The antibody Fv studied here starts out covering a helical face of its target, rich in nonpolar side chains and lysines, along with the target's N-terminal segment. The target is an RNA-binding protein, or possibly one domain of it, from an unclassified Candidatus Omnitrophota organism. All structures and outcomes below are a structural model's predictions, plausible but never verified by measurement.

Target: MKIVFMDNIKDVVNQVIEKISIKQPFDQGKIERIWRNVLNEQELKHTSIDGISEGNLSVIVDSPAWLYQMKIKKNRILERMTDELPDIKSIVFRIGKIK

Starting design: VH: EVQLQQSGPGLVKPSQTLSLTCAISGDSISSTLSIWNWIRQSPSRGLEWLGRTFTPSNLGNDYAVSVKSRITINPDTSKNQFSLQLNSVTPEDTAVYYCARFDLLISGGREGFGIAVWGQGTMVTVSS VL: QAVVTQPASVSGSPGQSITISCTGTSSDIRYDDISSWYQQHPGKAPKLIIYEGNNRPSGISYRFSGSKSGNTASLTISGLQAEDEANYYCSSLDEEISFGGGTKVTVL

The two are predicted to dock like this:
């Protein structure tokens, strides 16, 4: 993936964010099971559920190439997710480290 | 600075194959993972994405459903270029054709995708 | 048919602000699907001016800004100038790239 930096590099993957911003995921286990059912093995290896807030499912992706791949598949994935999780409105992808 | 230079015939007869080439200068097609696109523009349909290919990794090609049965996009890494073939053309394929690179852009800590590099355009008329 | 729609034309006087809307044509289109704006002067290739909602590539004037609400994205041009007279296209990213029909901006 060609990466064009338009500005100063801001550390958007802040180690403080990874350490502190853990959403309270009372039903995250269900979301993760459905995620595993919707994605193939390669997609699962390169993504991680970060949380859900106000119907926005946050997903970490580990590379620019996988960010692109997931963005172009987003609506298909979302349709399959909403079959079992009707409260999900959108999926937001961010680059970061996968645990 | 990356530049895209297009070449190919401007007049094609109905039922023939439209062939265009996009030459890349200022960068190598195979230096990093890159996404190469063909887009066309006509007064009746506006801007229309046709398809994309990936280099150097073979991630397969994606084509617009409207042309999928007739289109082929091929990279040629030895010539630092990529091509468009559109078979069985009709007058409705008359358009300005652009090659373009789809980039991941990062500004102010926000990443996003856009088509930041475009070829100069090639007017192709399909007429008998 | 285009997945997104734009008005055919918008006009304004020098120094004014104008806004161009870009709306998804299906209730299933999410706001983050409408991502980019392109400016095209006659005889030229399109030029990227906004990506992913409100991000400007280097060299693009602060007079250009984007916003999103629901399934509608908007491009605002403040301090309208003669060189802003052009066609403007929004685009969405799904498995295909879709472009709006274009909006002709006229500077009166």
């Amino acid at each position: 993936m060609k990466i064009v930096f338009m500005d100063n590099i801001k550390d958007v993957v802040n180690q403080v964010i990874e350490k502190i911003s853990i959403k309270q995921p009372f039903d995250q286990g269900k979301i993760e099971r459905i995620w595993r059912n919707v994605l193939n093995e390669q997609e699962l290896k390169h993504t991680s559920i970060d949380g859900i807030s106000e119907g926005n499912l946050s997903v970490i992706v580990d590379s620019p190439a996988w960010l692109y791949q997931m963005k172009i598949k987003k609506n298909r994935i979302l349709e399959r997710m909403t079959d079992e999780l009707p409260d999900i409105k959108s999926i937001v992808f961010r680059i970061g480290k996968i645990k | 600075e990356v530049q895209l230079q297009q070449s190919g015939p401007g007049l094609v007869k109905p039922s023939q194959t439209l062939s265009l080439t996009c030459a890349i200068s200022g960068d190598s097609i195979s230096s990093t993972l890159s996404i190469w696109n063909w887009i066309r523009q006509s007064p009746s349909r506006g801007l229309e994405w046709l398809g994309r290919t990936f280099t150097p990794s073979n991630l397969g090609n994606d084509y617009a459903v409207s042309v999928k049965s007739r289109i082929t996009i091929n990279p040629d890494t030895s010539k630092n270029q990529f091509s468009l073939q559109l078979n069985s053309v009709t007058p409705e394929d008359t358009a300005v054709y652009y090659c373009a690179r789809f980039d991941l852009l990062i500004s102010g800590g926000r990443e996003g995708f856009g088509i930041a590099v475009w070829g100069q355009g090639t007017m192709v008329t399909v007429s008998s | 048919q285009a997945v997104v729609t734009q008005p055919a034309s918008v006009s304004g006087s020098p120094g004014q602000s104008i806004t161009i809307s870009c709306t998804g044509t299906s209730s299933d289109i999410r706001y983050d699907d409408i991502s980019s704006w392109y400016q095209q002067h006659p005889g030229k290739a399109p030029k990227l001016i906004i990506y992913e909602g409100n991000n400007r590539p280097s060299g693009i004037s602060y007079r250009f800004s984007g916003s999103k609400s629901g399934n509608t994205a908007s491009l605002t041009i403040s301090g309208l100038q003669a060189e802003d007279e052009a066609n403007y296209y929004c685009s969405s990213l799904d498995e295909e790239i879709s472009f709006g029909g274009g909006t002709k901006v006229t500077v009166l």

Numbering runs sequentially along each chain. Binder residues carry VH or VL, and unprefixed residues belong to the target. Each mutant is built on and compared with the current lead, initially the starting design.

VH T32, in CDR-H1, grazes M1 and K2. What is the expected binding outcome of VH T32P? Probably unchanged binding. The pose shifts and proline makes no lasting contact, suggesting that the threonine contributes little.

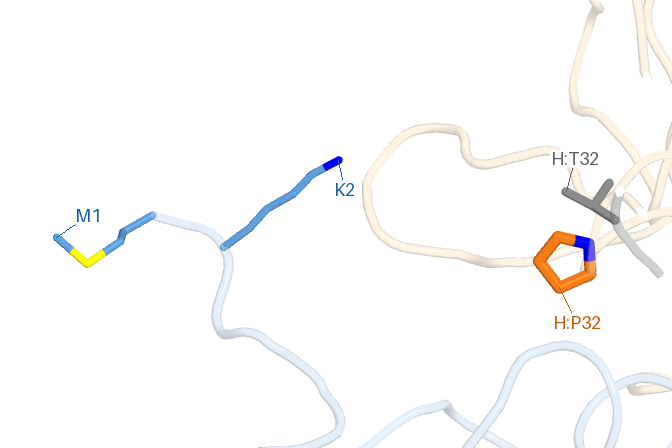
VH T32P beside M1 and K2, with the old side chain gray, the new one orange and target residues blue. Only one of the repeated predictions is pictured each time, with dashes for its possible hydrogen bonds; the text goes by what most predictions agree on, which may be fewer bonds.

VH D103, in CDR-H3, only brushes K2. Is VH D103L bad news for binding? No, the prediction is neutral. Leucine stays off the target as the pose moves, so the lost negative charge seems unimportant.

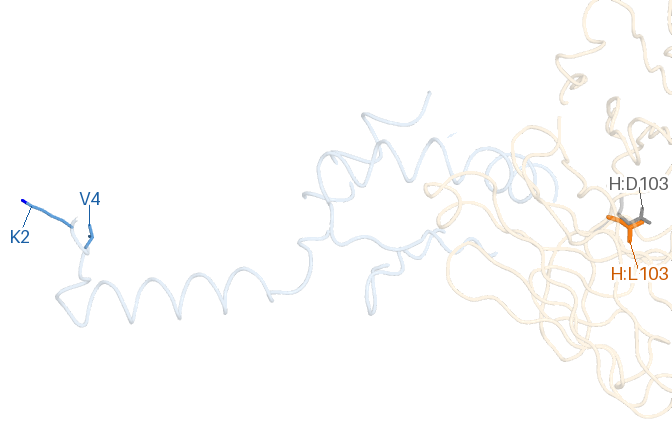
VH D103L with target K2 and V4.

VH F113, in CDR-H3, rests against M1, L67, Y68 and K71. Is VH F113T worth pursuing? Not for binding, which is predicted to stay level. Threonine keeps only K71, while VH R52 gains contact with I72, perhaps offsetting the loss of the ring.

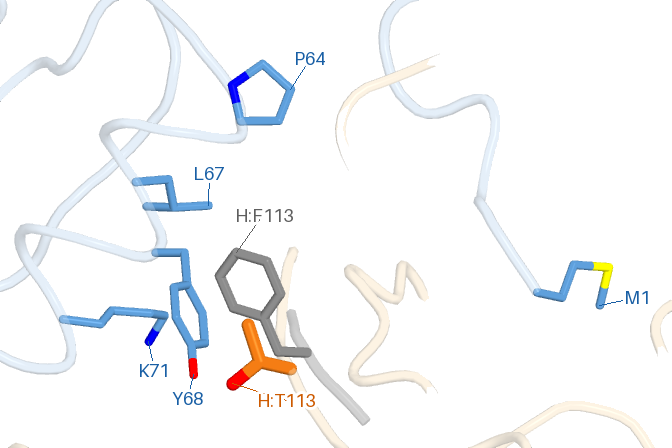
VH F113T with target M1, P64, L67, Y68 and K71.

VH G60, in CDR-H2, has no steady contact, and VH D103 skims K2. Should VH G60P plus VH D103E go into affinity maturation? They are optional, as modelled binding seems unaffected. The pose shifts, but neither new residue engages the target, and the starting design remains the current lead.

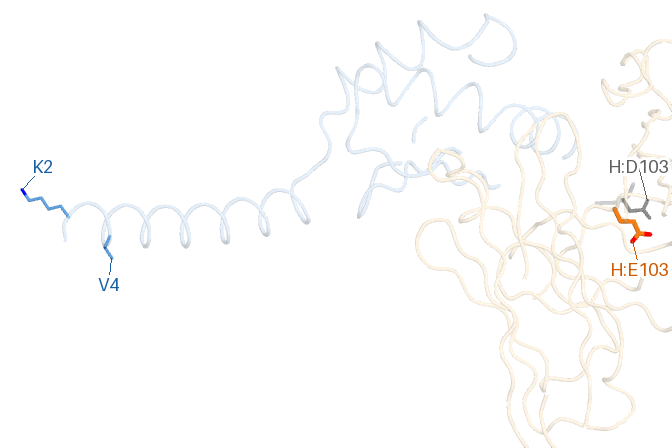
VH D103E with target K2 and V4.

VH L33, in CDR-H1, lies against M1 and A65 and forms a backbone hydrogen bond with M1. Gain, loss or no change from VH L33I? No predicted change. Isoleucine retains only A65, hinting that the hold on M1 is dispensable.

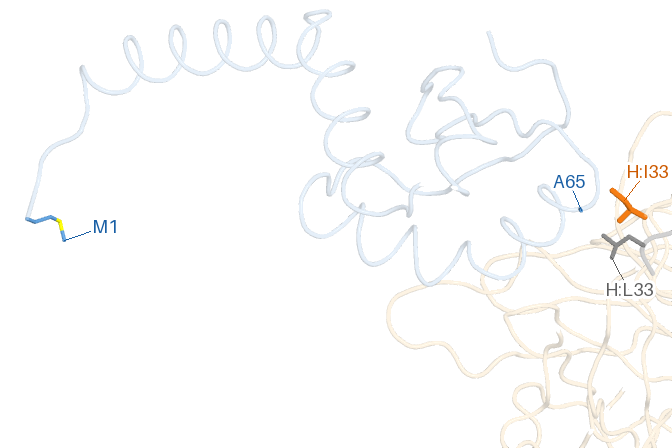
VH L33I with target M1 and A65.

VH F102, in CDR-H3, leans on Y68. Where does VH F102L stand against the current lead? Ahead in predicted binding, so it takes over. Leucine still meets Y68, and in a shifted pose VL L93 reaches K71 and VL E95 reaches K73. The smaller side chain may let VL settle closer to the helix.

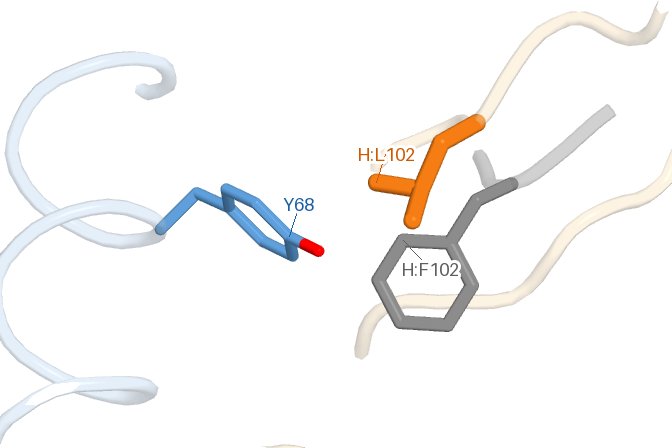
VH F102L with target Y68.

VH F54, in CDR-H2, now just grazes Q69, while VL E52, in CDR-L2, forms a salt bridge with K71. What is the expected outcome of VH F54H with VL E52Y? Probably diminished binding, and the pair is dropped. Histidine contacts Y68 and hydrogen-bonds to Q69, but the tyrosine finds no partner, the pose moves and VL E95 leaves K73. Losing the salt bridge is a plausible cause, though the edits are not separated.

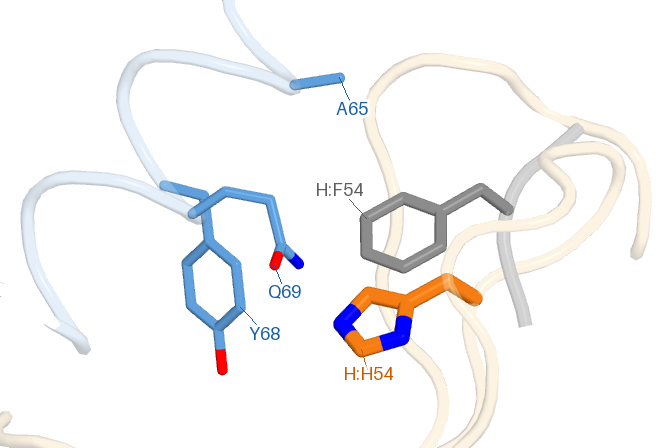
VH F54H with target A65, Y68 and Q69.

VH F54 still makes only glancing contact with Q69. Is VH F54Y bad news for binding? No, predicted binding rises, making this the current lead. Tyrosine lies against Q69 and hydrogen-bonds to it, as phenylalanine's side chain cannot. VH D62 also bonds to Q69, and VH L59 replaces VH L33 against A65. A polar partner probably suits the glutamine's amide.

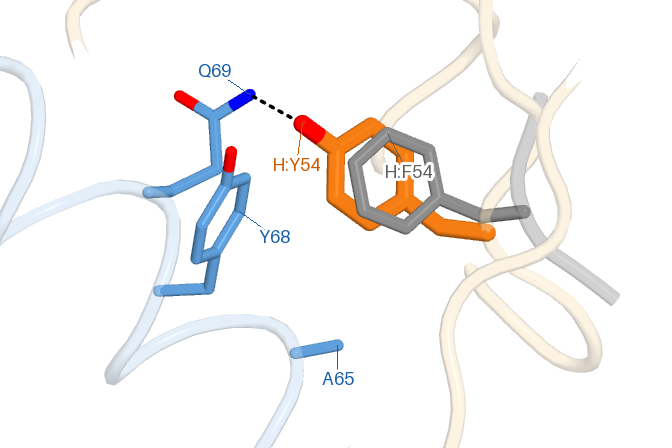
VH F54Y with target A65, Y68 and Q69.

VH F113 now covers L67, Y68 and K71. Is VH F113V worth pursuing? No, it is predicted to bind worse. Valine keeps only Y68 and the pose shifts, with VH Y54 gaining Y68 but VH D62 losing Q69. Since threonine was tolerated in the starting design, the ring's value may depend on the pose and earlier edits.

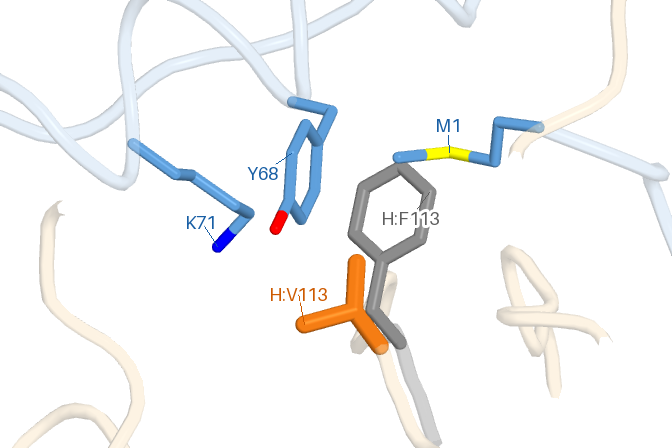
VH F113V with target M1, Y68 and K71, the old binder overlaid on the new pose.

VH S57, in CDR-H2, makes no lasting contact. Should VH S57P go into affinity maturation? It is optional, with no evident effect on computed binding, and is left out. Proline also stays clear of the target, and VL L93 slips off Y68 at no apparent cost.

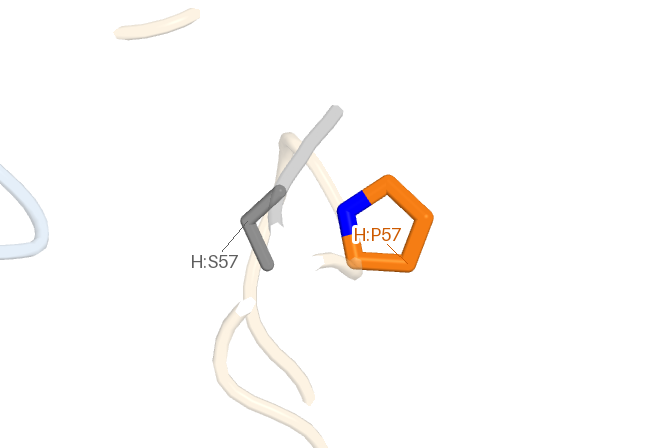
VH S57P, with no target residue near enough to draw.

VH L33 now sits against P64. Gain, loss or no change from VH L33F? A predicted gain, and it is carried forward. Phenylalanine spans P64 and A65. VH Y54 moves its packing from Q69 to Y68, and VH D62 loses its bond to Q69. The broad ring probably covers this nonpolar patch better than leucine or isoleucine.

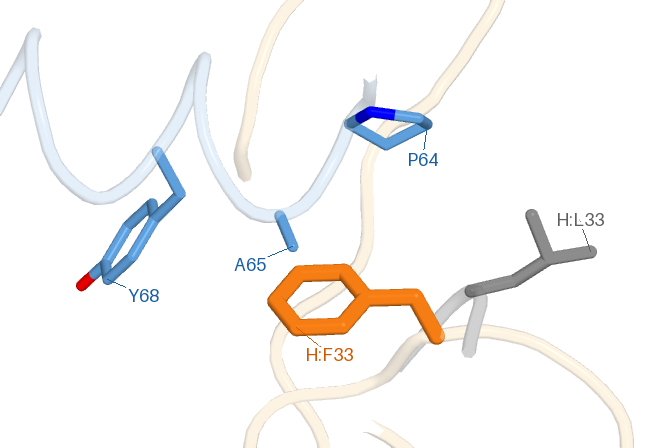
VH L33F with target P64, A65 and Y68, the old binder overlaid on the new pose.

VL Y31, in CDR-L1, touches N75 and L78. Where does VL Y31L stand against the current lead? Level in predicted binding, so tyrosine stays. Leucine loses both contacts, while VL E52 packs against K71 and VL L93 leaves it. This edge of the interface appears forgiving.

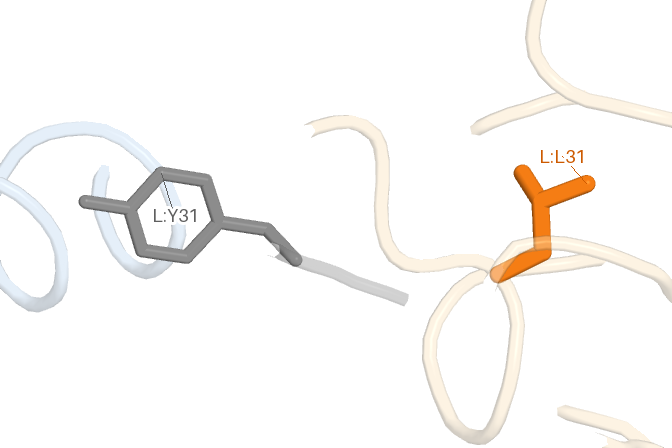
VL Y31L, with the old binder overlaid on the new pose and no target residue near enough to draw.

VH Y54 rests on Y68 and hydrogen-bonds to Q69. What is the expected outcome of VH Y54N? Probably unchanged binding, and tyrosine is kept. Asparagine preserves the Q69 bond but loses Y68, as does VH R52, and VH L104 leaves L67. The hydrogen bond may matter more than the ring, although it does not rescue the earlier histidine double mutant.

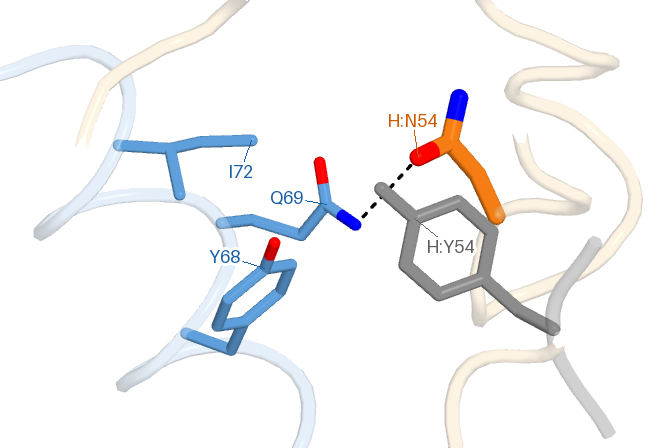
VH Y54N with target Y68, Q69 and I72.

VH I106, in CDR-H3, is by now off the target, and VL L93, in CDR-L3, contacts K71. Is VH I106T with VL L93V bad news for binding? No, the prediction improves, and both edits enter the current lead. Threonine makes no steady contact, valine meets I72, and VL I34 gains Y68 and K71, though VH L104 loses L67. Closer VL packing could explain the gain, but neither edit can be credited alone.

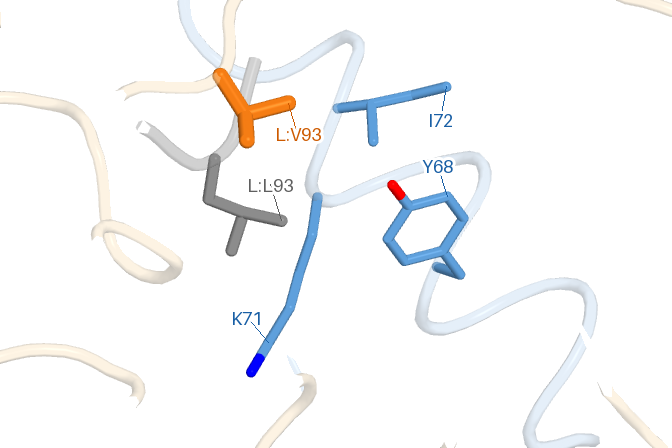
VL L93V with target Y68, K71 and I72.

VH F113 still lies across L67, Y68 and K71. Is VH F113E worth pursuing? No, modelled binding is weaker. Glutamate forms a salt bridge with K71 but gives up the ring's packing. The pose shifts, VL I34 loses Y68 and K71, and VH L59 loses W66. New contacts elsewhere, including VH L104 with Y68, apparently cannot offset placing a charge on this largely nonpolar patch.

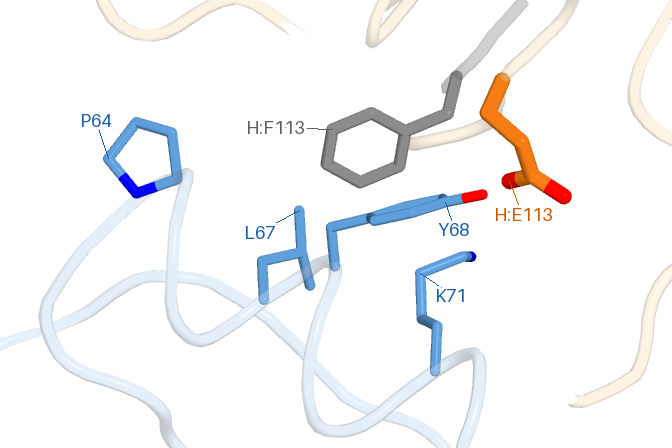
VH F113E with target P64, L67, Y68 and K71.

VH E111, in CDR-H3, now has no steady partner, and VL I34, in CDR-L1, touches Y68 and K71. Should VH E111Y plus VL I34L go into affinity maturation? Yes, they boost predicted binding and form the new current lead. Tyrosine lies against L67 and I95 and hydrogen-bonds to the I95 backbone, while leucine extends its reach to I72. VH F113 trades K71 for P64, VL D33 gains K71 and VL Y31 gains S90. Both edits plausibly bury more nonpolar surface, but their shares are unknown.

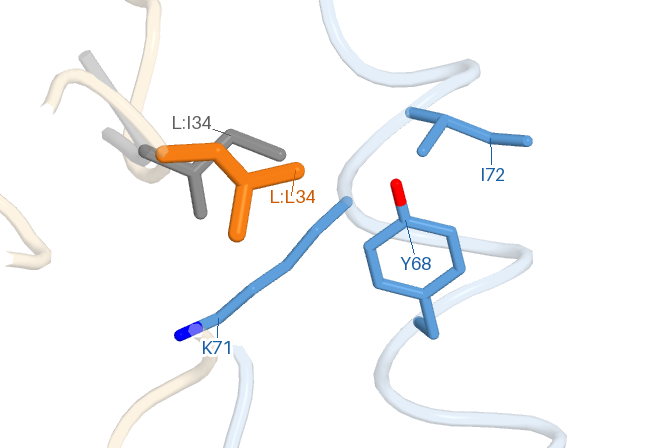
VL I34L with target Y68, K71 and I72.

VL L34 nestles against Y68, K71 and I72. Gain, loss or no change from VL L34N? A predicted loss, so leucine stays. Asparagine holds none of these contacts, and VL D33 loses its packing against K71 and K74, despite some new contacts elsewhere. A small polar amide seems poorly suited to a surface that isoleucine and leucine both cover.

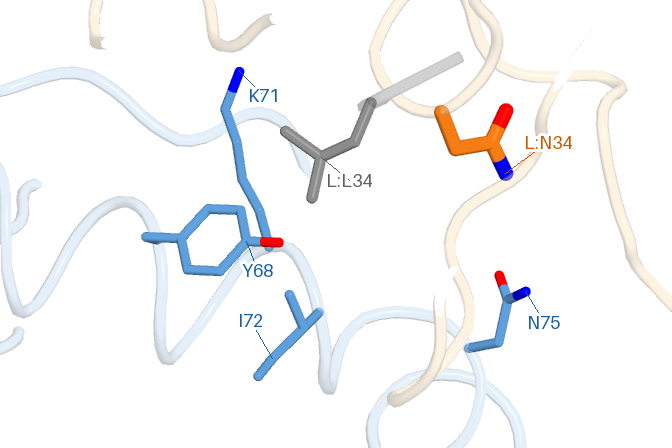
VL L34N with target Y68, K71, I72 and N75.

The best design overall carries VH L33F, F54Y, F102L, I106T and E111Y, with VL I34L and L93V. Its predicted binding is far better than that of the starting design, and its interface is modelled with confidence.

Final design: VH: EVQLQQSGPGLVKPSQTLSLTCAISGDSISSTFSIWNWIRQSPSRGLEWLGRTYTPSNLGNDYAVSVKSRITINPDTSKNQFSLQLNSVTPEDTAVYYCARLDLLTSGGRYGFGIAVWGQGTMVTVSS VL: QAVVTQPASVSGSPGQSITISCTGTSSDIRYDDLSSWYQQHPGKAPKLIIYEGNNRPSGISYRFSGSKSGNTASLTISGLQAEDEANYYCSSVDEEISFGGGTKVTVL

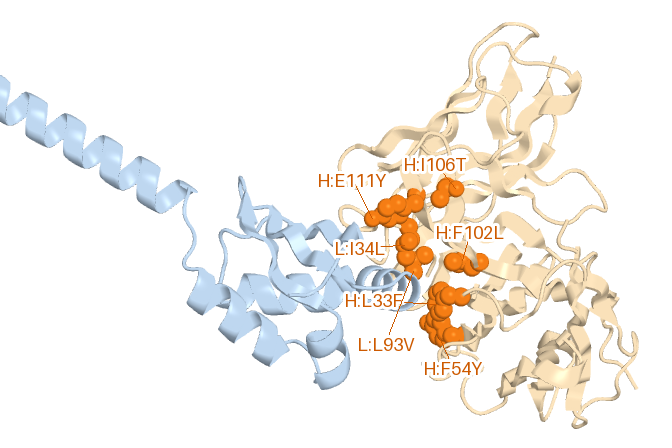
The whole final complex, with the target pale blue, the binder pale orange and side chains that differ from the start as orange spheres.

The predictions favor a binder centred on the helical stretch from P64 to L78, with the starting contacts to the N-terminal segment absent from the final interface. Y68 is the hub, surrounded by VH I35, R52, Y54, L102 and F113 and VL L34. Aromatic rings suit VH 33, over P64 and A65, and VH 113, over L67 and Y68. Leucine does better than phenylalanine at VH 102, and Q69 appears to want a hydrogen-bonding partner at VH 54, either tyrosine or asparagine.

Aliphatic side chains at VL 34 and VL 93 cover I72, and VH Y111 reaches L67 and I95, though these residues arrive in paired edits. Acidic VL E52, D33 and E95 pair with K71, K74 and R76 respectively. The predictions argue against valine or glutamate at VH 113 in the improved designs, against asparagine at VL 34 and, less certainly, against giving up the VL E52 salt bridge.